# Reading a nanobody interface on an ANTAR domain protein

The nanobody covers two helical stretches and the neighboring loops of an ANTAR domain-containing protein from Streptosporangiales, a surface that mixes charged, polar and hydrophobic side chains.

Target sequence: MAETSLTSTDVEHEANRLLFRIVHEVAVGHAGADVSQVVAVLRRRLVNVPGLDGQGLRRIAEEISVGRDPSGL

Starting nanobody: DVQLVESGGGLVQPGGSLRLSCAASGFFFGLYNMGWFRQAPGKEREFIGAIRGLNGKTFYAVSEWGRFTISRDNSKNTLYLQMNSLRPEDTAVYYCAAGRYLSGSSTEDVDYWGQGTLVTVSS

Numbering is sequential along each chain and follows no antibody scheme. All structures and effects on binding are computational judgments of a modelled interface, not measurements. Each variant is made from, and compared with, the working design, meaning the best so far.

## F28P + Y101L

What happens when proline and leucine replace aromatic residues in the binding loops CDR1 and CDR3?

The variant ranks lower. Binder Phe28 had rested on target Arg59, Ile60, Glu63 and Pro70, and binder Tyr101 on target His13, Asn16, Arg17 and Phe20. The variant cannot be placed reliably, perhaps because both patches lose a broad ring.

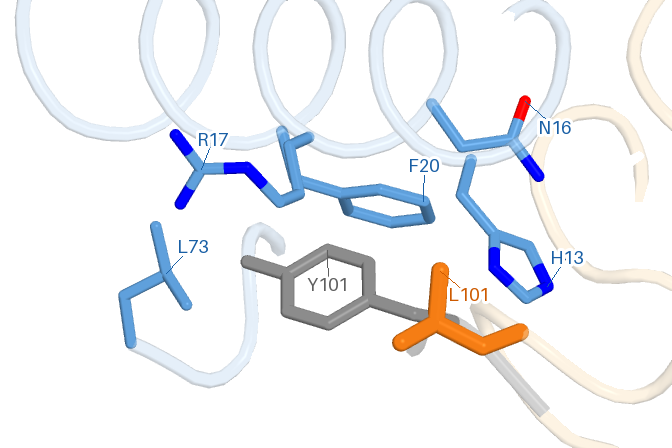
Y101L, with the old side chain gray and the new one orange, beside target His13, Asn16, Arg17 and Phe20 in blue. Dashes in these pictures mark polar contacts in a single prediction; a bond that most other predictions lack is treated as absent in the text.

## F59L + D109N

How does the binder fare with one less ring in CDR2 and one less charge in CDR3?

This is a predicted loss. Binder Phe59 only grazed target Glu12, as binder Asp109 did target His13. No dependable pose emerges, and such light contacts do not explain why.

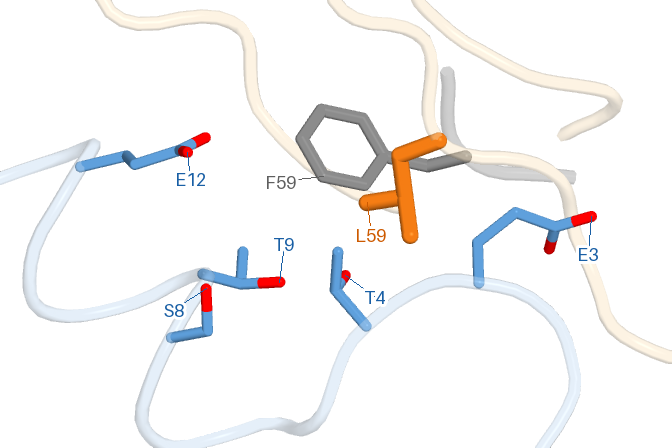
F59L near target Ser8, Thr9 and Glu12.

## N33V + R52N + S103V

What follows from valines in CDR1 and CDR3 and a shorter, neutral side chain in CDR2?

The variant comes out far behind in the prediction. Binder Arg52 had hydrogen-bonded to target Asn16, while binder Asn33 and Ser103 brushed target Asn16 and His13, respectively. Valine may suit this polar patch poorly, but the new pose is uncertain and no edit can be singled out.

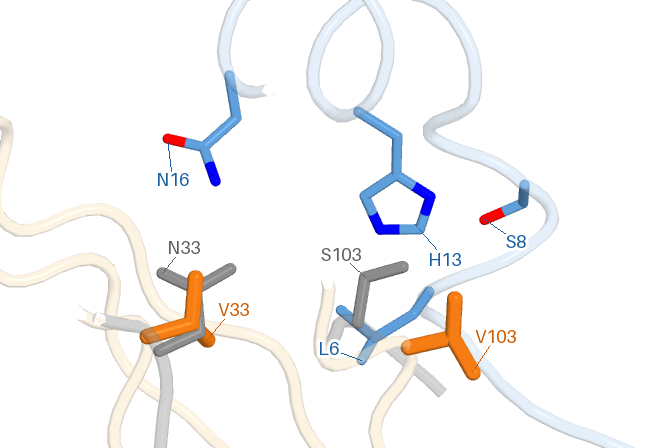
S103V and N33V near target His13 and Asn16.

## R100K + Y101G

Does a lysine and glycine pair in CDR3 help or hurt?

It is expected to hurt. Binder Arg100 lay against target Phe20 and Leu73, with its backbone hydrogen-bonded to target Asn16. Lysine keeps the charge, but glycine removes the neighboring ring and adds flexibility, which could be why the model finds no convincing placement.

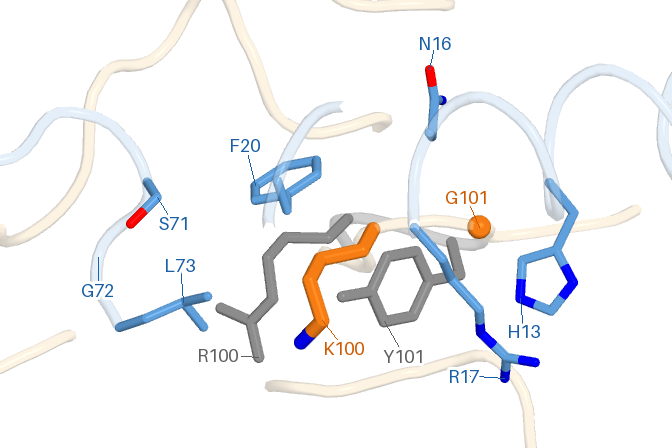
R100K and Y101G with target His13, Asn16, Phe20 and Leu73.

## F28Y + S103D

What is the effect of an extra hydroxyl in CDR1 and a negative charge in CDR3?

The predicted loss is large, and the pose is unreliable. The hydroxyl goes on the binder ring that lay against target Ile60 and Pro70, and aspartate replaces a serine that skimmed target His13. Burying either polar group could be costly, as could repulsion from nearby target Glu12.

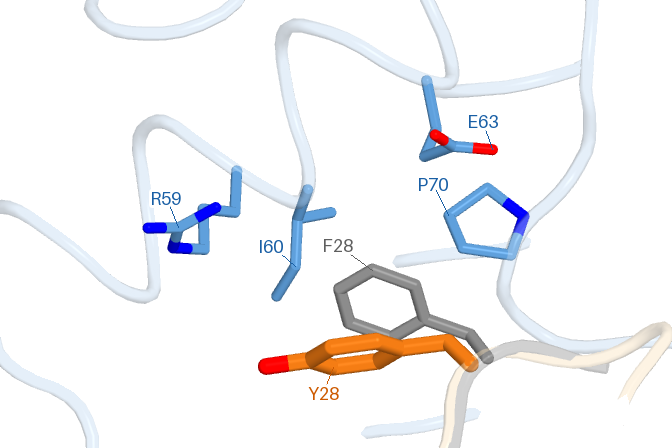
F28Y, laid onto the earlier design's pose, with target Arg59, Ile60, Glu63 and Pro70.

## F59N + R100M

How do a small amide in CDR2 and a methionine in CDR3 compare with the originals?

Together they rank lower. Binder Phe59 had only a glancing contact with target Glu12, whereas binder Arg100 covered target Phe20 and Leu73. Methionine offers a flexible chain without arginine's flat, charged tip, but there is no trustworthy pose to show whether that matters.

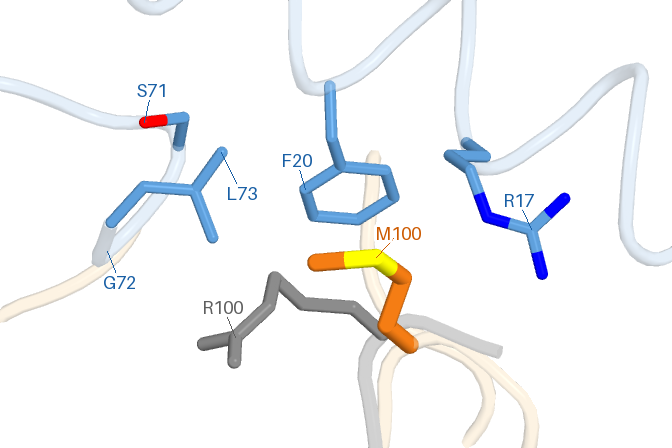
R100M beside target Phe20 and Leu73.

## Y32I + R100S

What comes of smaller side chains at these CDR1 and CDR3 positions?

The variant ranks far lower, with no settled placement. Binder Tyr32 had hydrogen-bonded to the backbone of target Ser71 and, like binder Arg100, leaned on target Phe20. Isoleucine's side chain cannot make that bond and serine has little reach, so the cover over Phe20 probably thins.

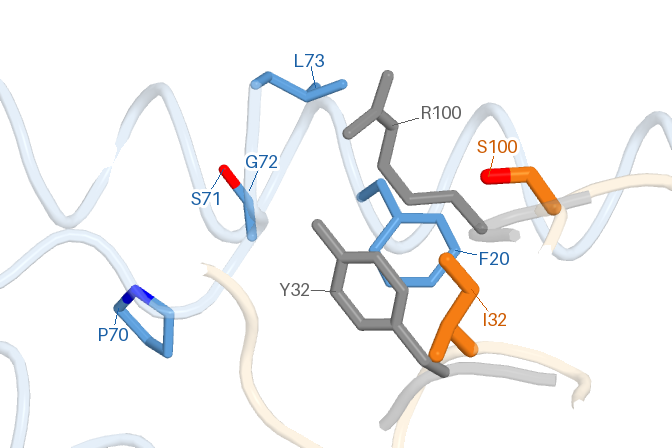
R100S and Y32I around target Phe20, Ser71 and Leu73.

## G30L + L102F + S103T

What does added bulk in CDR1 and CDR3 do?

It brings a predicted gain, and this variant becomes the working design. Binder Gly30 had no lasting contact, but Leu30 reaches target Arg59. Binder Thr103 sits against target Glu12, where serine only brushed target His13, and binder Leu31 picks up target Pro70.

Neither leucine nor phenylalanine at binder position 102 steadily touches the target. The new packing at 30 and 103 is thus the likelier cause, though no edit is tested alone.

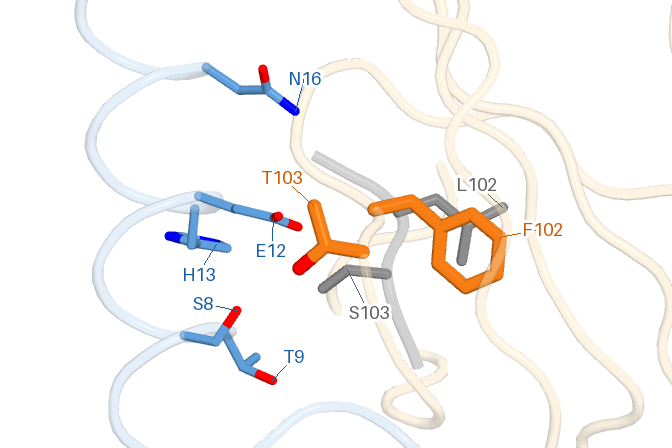
S103T and L102F near target Thr9, Glu12 and His13.

## Y32T + N55H + Y101L

Where does the design land when two tyrosines are replaced and CDR2 takes a histidine?

It comes out behind in the prediction. Binder Thr32 loses tyrosine's contacts with target Phe20 and Ser71. Binder Leu101 keeps target His13, Asn16 and Arg17 but also lets go of Phe20, and the salt bridge from binder Lys57 to target Glu12 disappears. Closer packing of binder His55 on target Pro50, and new contact between binder Leu30 and target Gly56, apparently cannot compensate.

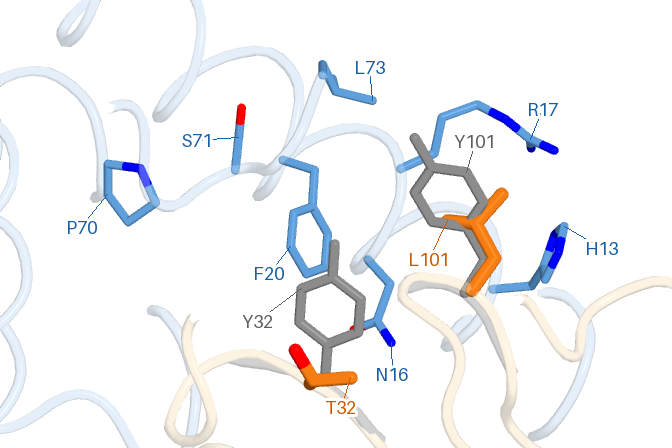
Y101L and Y32T with target His13, Arg17, Phe20 and Ser71.

## F28W + L31M + N33L

How does CDR1 respond to tryptophan, methionine and leucine together?

They are expected to hurt greatly. Binder Phe28 occupied the patch around target Ile60, binder Leu31 touched target Phe20, Val23 and Pro70, and binder Asn33 just reached target Asn16. Tryptophan may crowd its site, or leucine may sit badly among polar groups; the pose is too uncertain to tell.

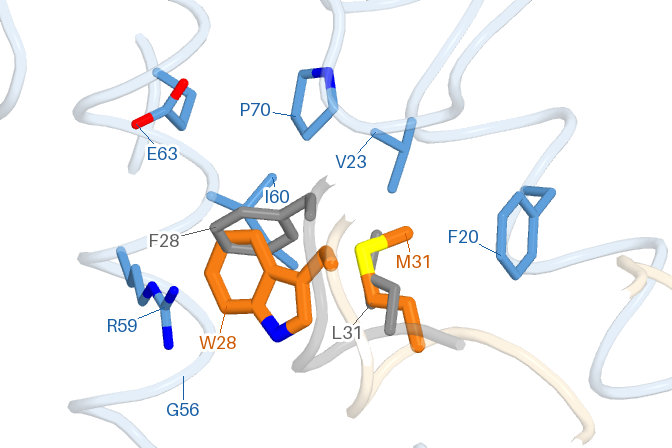
L31M and F28W with target Phe20, Val23, Ile60 and Pro70.

## R100Y + Y101F

What if CDR3 carries adjacent rings at these positions?

A large predicted loss follows, without a credible pose. Binder Arg100 and Tyr101 both met target Phe20, so simply offering that ring more aromatic neighbors seems insufficient. The lost charge, the altered shape at 100 and the missing hydroxyl at 101 are all possible causes.

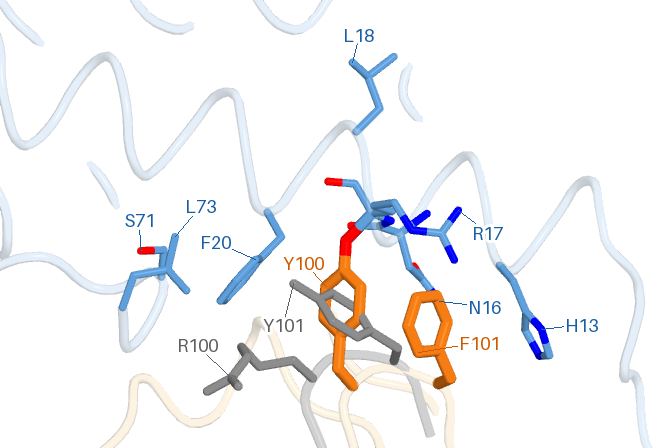
R100Y and Y101F with target Asn16, Arg17, Phe20 and Leu73.

## R52N + Y101H

How does asparagine in CDR2 fare alongside a smaller ring in CDR3?

The pair ranks lower. In the working design, binder Arg52 forms a salt bridge with target Glu12, while Asn52 merely grazes target Asn16. Binder His101 keeps target His13 and Asn16 and adds a backbone hydrogen bond to His13, but gives up target Arg17 and Phe20. Either the lost bridge or the reduced packing could be responsible.

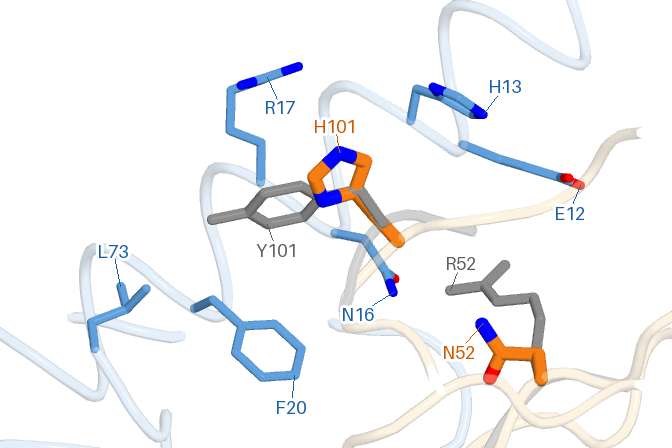
Y101H and R52N with target Glu12, His13, Asn16 and Phe20.

## R52N + F59N

What happens when both of these CDR2 residues become asparagine?

The variant comes out ahead in the prediction and is the new working design. Binder Asn52 replaces the salt bridge to target Glu12 with a hydrogen bond. Binder Asn59 rests on target Thr9, whereas phenylalanine lay against Glu12.

Removing the ring may let the short amide at 52 approach the glutamate. Both edits appeared earlier in lower-ranking variants, so their value seems to depend on the residues around them, or was masked by the accompanying edits.

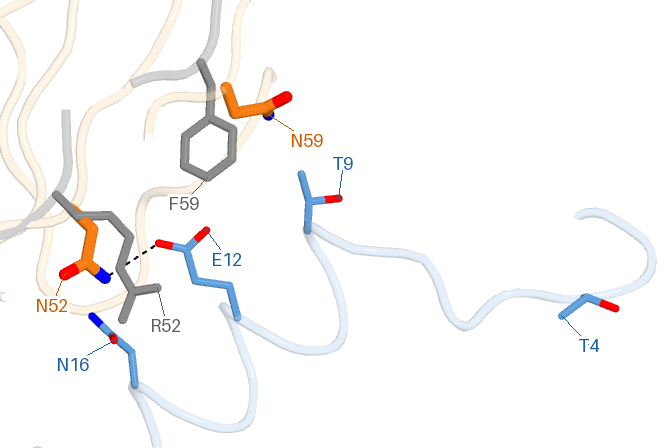
R52N and F59N near target Thr9, Glu12 and Asn16.

## F28L + L30F

Does it matter if phenylalanine and leucine trade places in CDR1?

The swap ranks higher and is carried forward. Binder Leu28 retains target Arg59, Ile60 and Pro70 but drops Glu63, while binder Phe30 adds target Ile60 to Gly56 and Arg59. The pair plausibly fits this helix better in the new order.

Other contacts shift too. Binder Asn33 gains a hydrogen bond to target Glu12, binder Asn52 settles against that glutamate, and binder Thr103 against target Thr9. Binder Leu31 leaves target Leu19 and Val23.

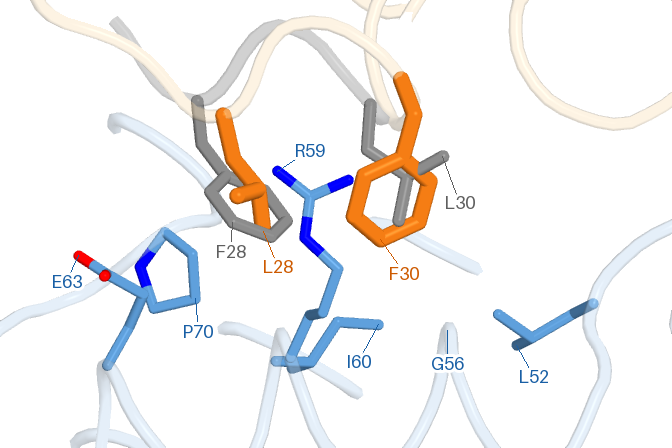
F28L and L30F with target Gly56, Arg59, Ile60 and Pro70.

## N59F + R100K + T103S

What results from restoring two starting residues and exchanging arginine for lysine?

The result is a large predicted loss. Binder Lys100 keeps arginine's contacts with target Asn16, Phe20 and Leu73, and binder Phe59 trades a faint touch on target Thr9 for one on Thr4. Binder Ser103 only skims target Thr9, losing threonine's hydrogen bond to that backbone and its packing on Thr9 and Glu12.

Hydrogen bonds from binder Tyr32 to target Ser71 and binder Asn33 to target Glu12 also vanish, and binder Leu28 leaves target Arg59. This suggests a loosening that spreads well beyond the edited sites.

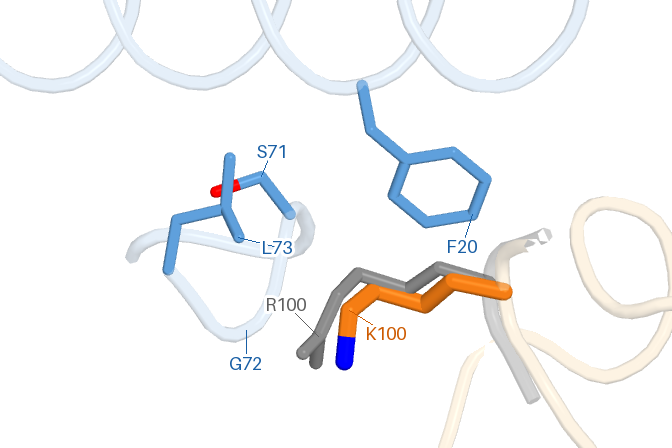
R100K beside target Phe20, Ser71 and Leu73.

## Y32R + N52L

How do arginine in CDR1 and leucine in CDR2 change the ranking?

The variant falls far behind in the prediction. Binder Arg32 still lies on target Phe20 but lacks tyrosine's bond to target Ser71. Binder Leu52 cannot reproduce asparagine's bond to target Glu12 and makes no stable contact. Binder Asn33, Lys57 and Arg100 also lose hydrogen bonds to target Glu12, Ser8 and Asn16, respectively, so a disrupted polar network is a likely explanation.

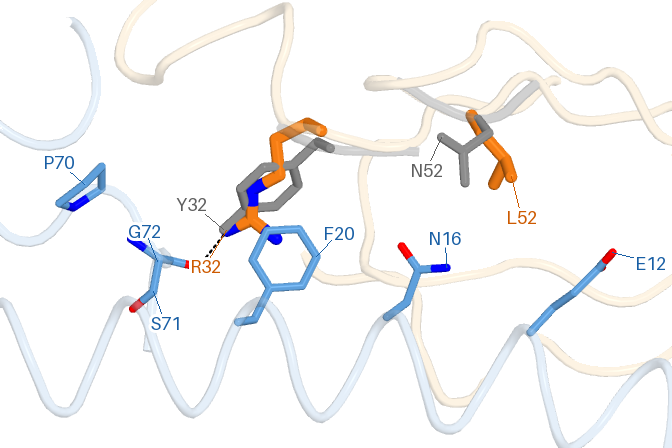
Y32R and N52L with target Glu12, Asn16, Phe20 and Ser71.

## The resulting design

The best design is the one reached with F28L + L30F. It differs from the start by F28L + G30F + R52N + F59N + L102F + S103T, ranks far higher, and has a confidently predicted interface.

Final sequence: DVQLVESGGGLVQPGGSLRLSCAASGFLFFLYNMGWFRQAPGKEREFIGAINGLNGKTNYAVSEWGRFTISRDNSKNTLYLQMNSLRPEDTAVYYCAAGRYFTGSSTEDVDYWGQGTLVTVSS

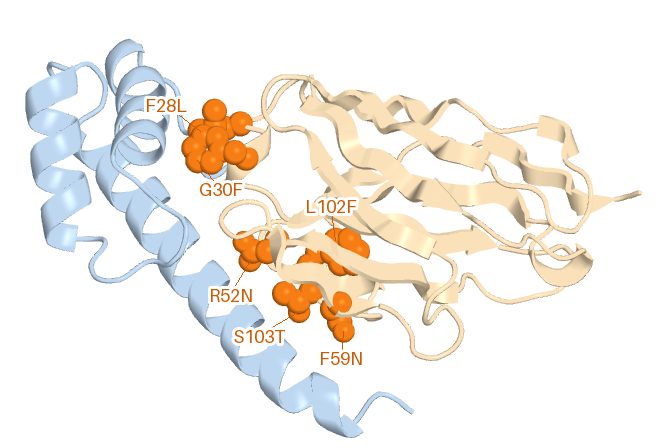
The whole final complex, with the target pale blue, the binder pale orange and side chains that differ from the start as orange spheres.

## What this target wants from a binder

Around target Gly56, Arg59, Ile60 and Pro70, the predictions favor hydrophobic cover from binder Leu28 and Phe30. Variants with proline, tyrosine or tryptophan at 28 rank lower, though always alongside other edits.

They also favor surrounding target Phe20 with binder Leu31, Tyr32, Arg100 and Tyr101. Tyr32 combines packing with a bond to the target Ser71 backbone, and Tyr101 spans the target helix from His13 to Phe20. Every variant that edits any of these binder residues is a predicted loss.

Along target Ser8, Thr9, Glu12, His13 and Asn16, the preference is for hydrogen-bonding partners: binder Asn33, Asn52, Lys57, Thr103 and Asp109, with a small Asn59 accompanying Asn52. Binder Leu54 adds cover over target Gly51 and Leu52.

Since all edits came in groups, the cautions are tentative, but the predictions favor avoiding purely hydrophobic side chains at binder positions 33, 52 and 103, aspartate at 103, and any edit that uncovers target Phe20.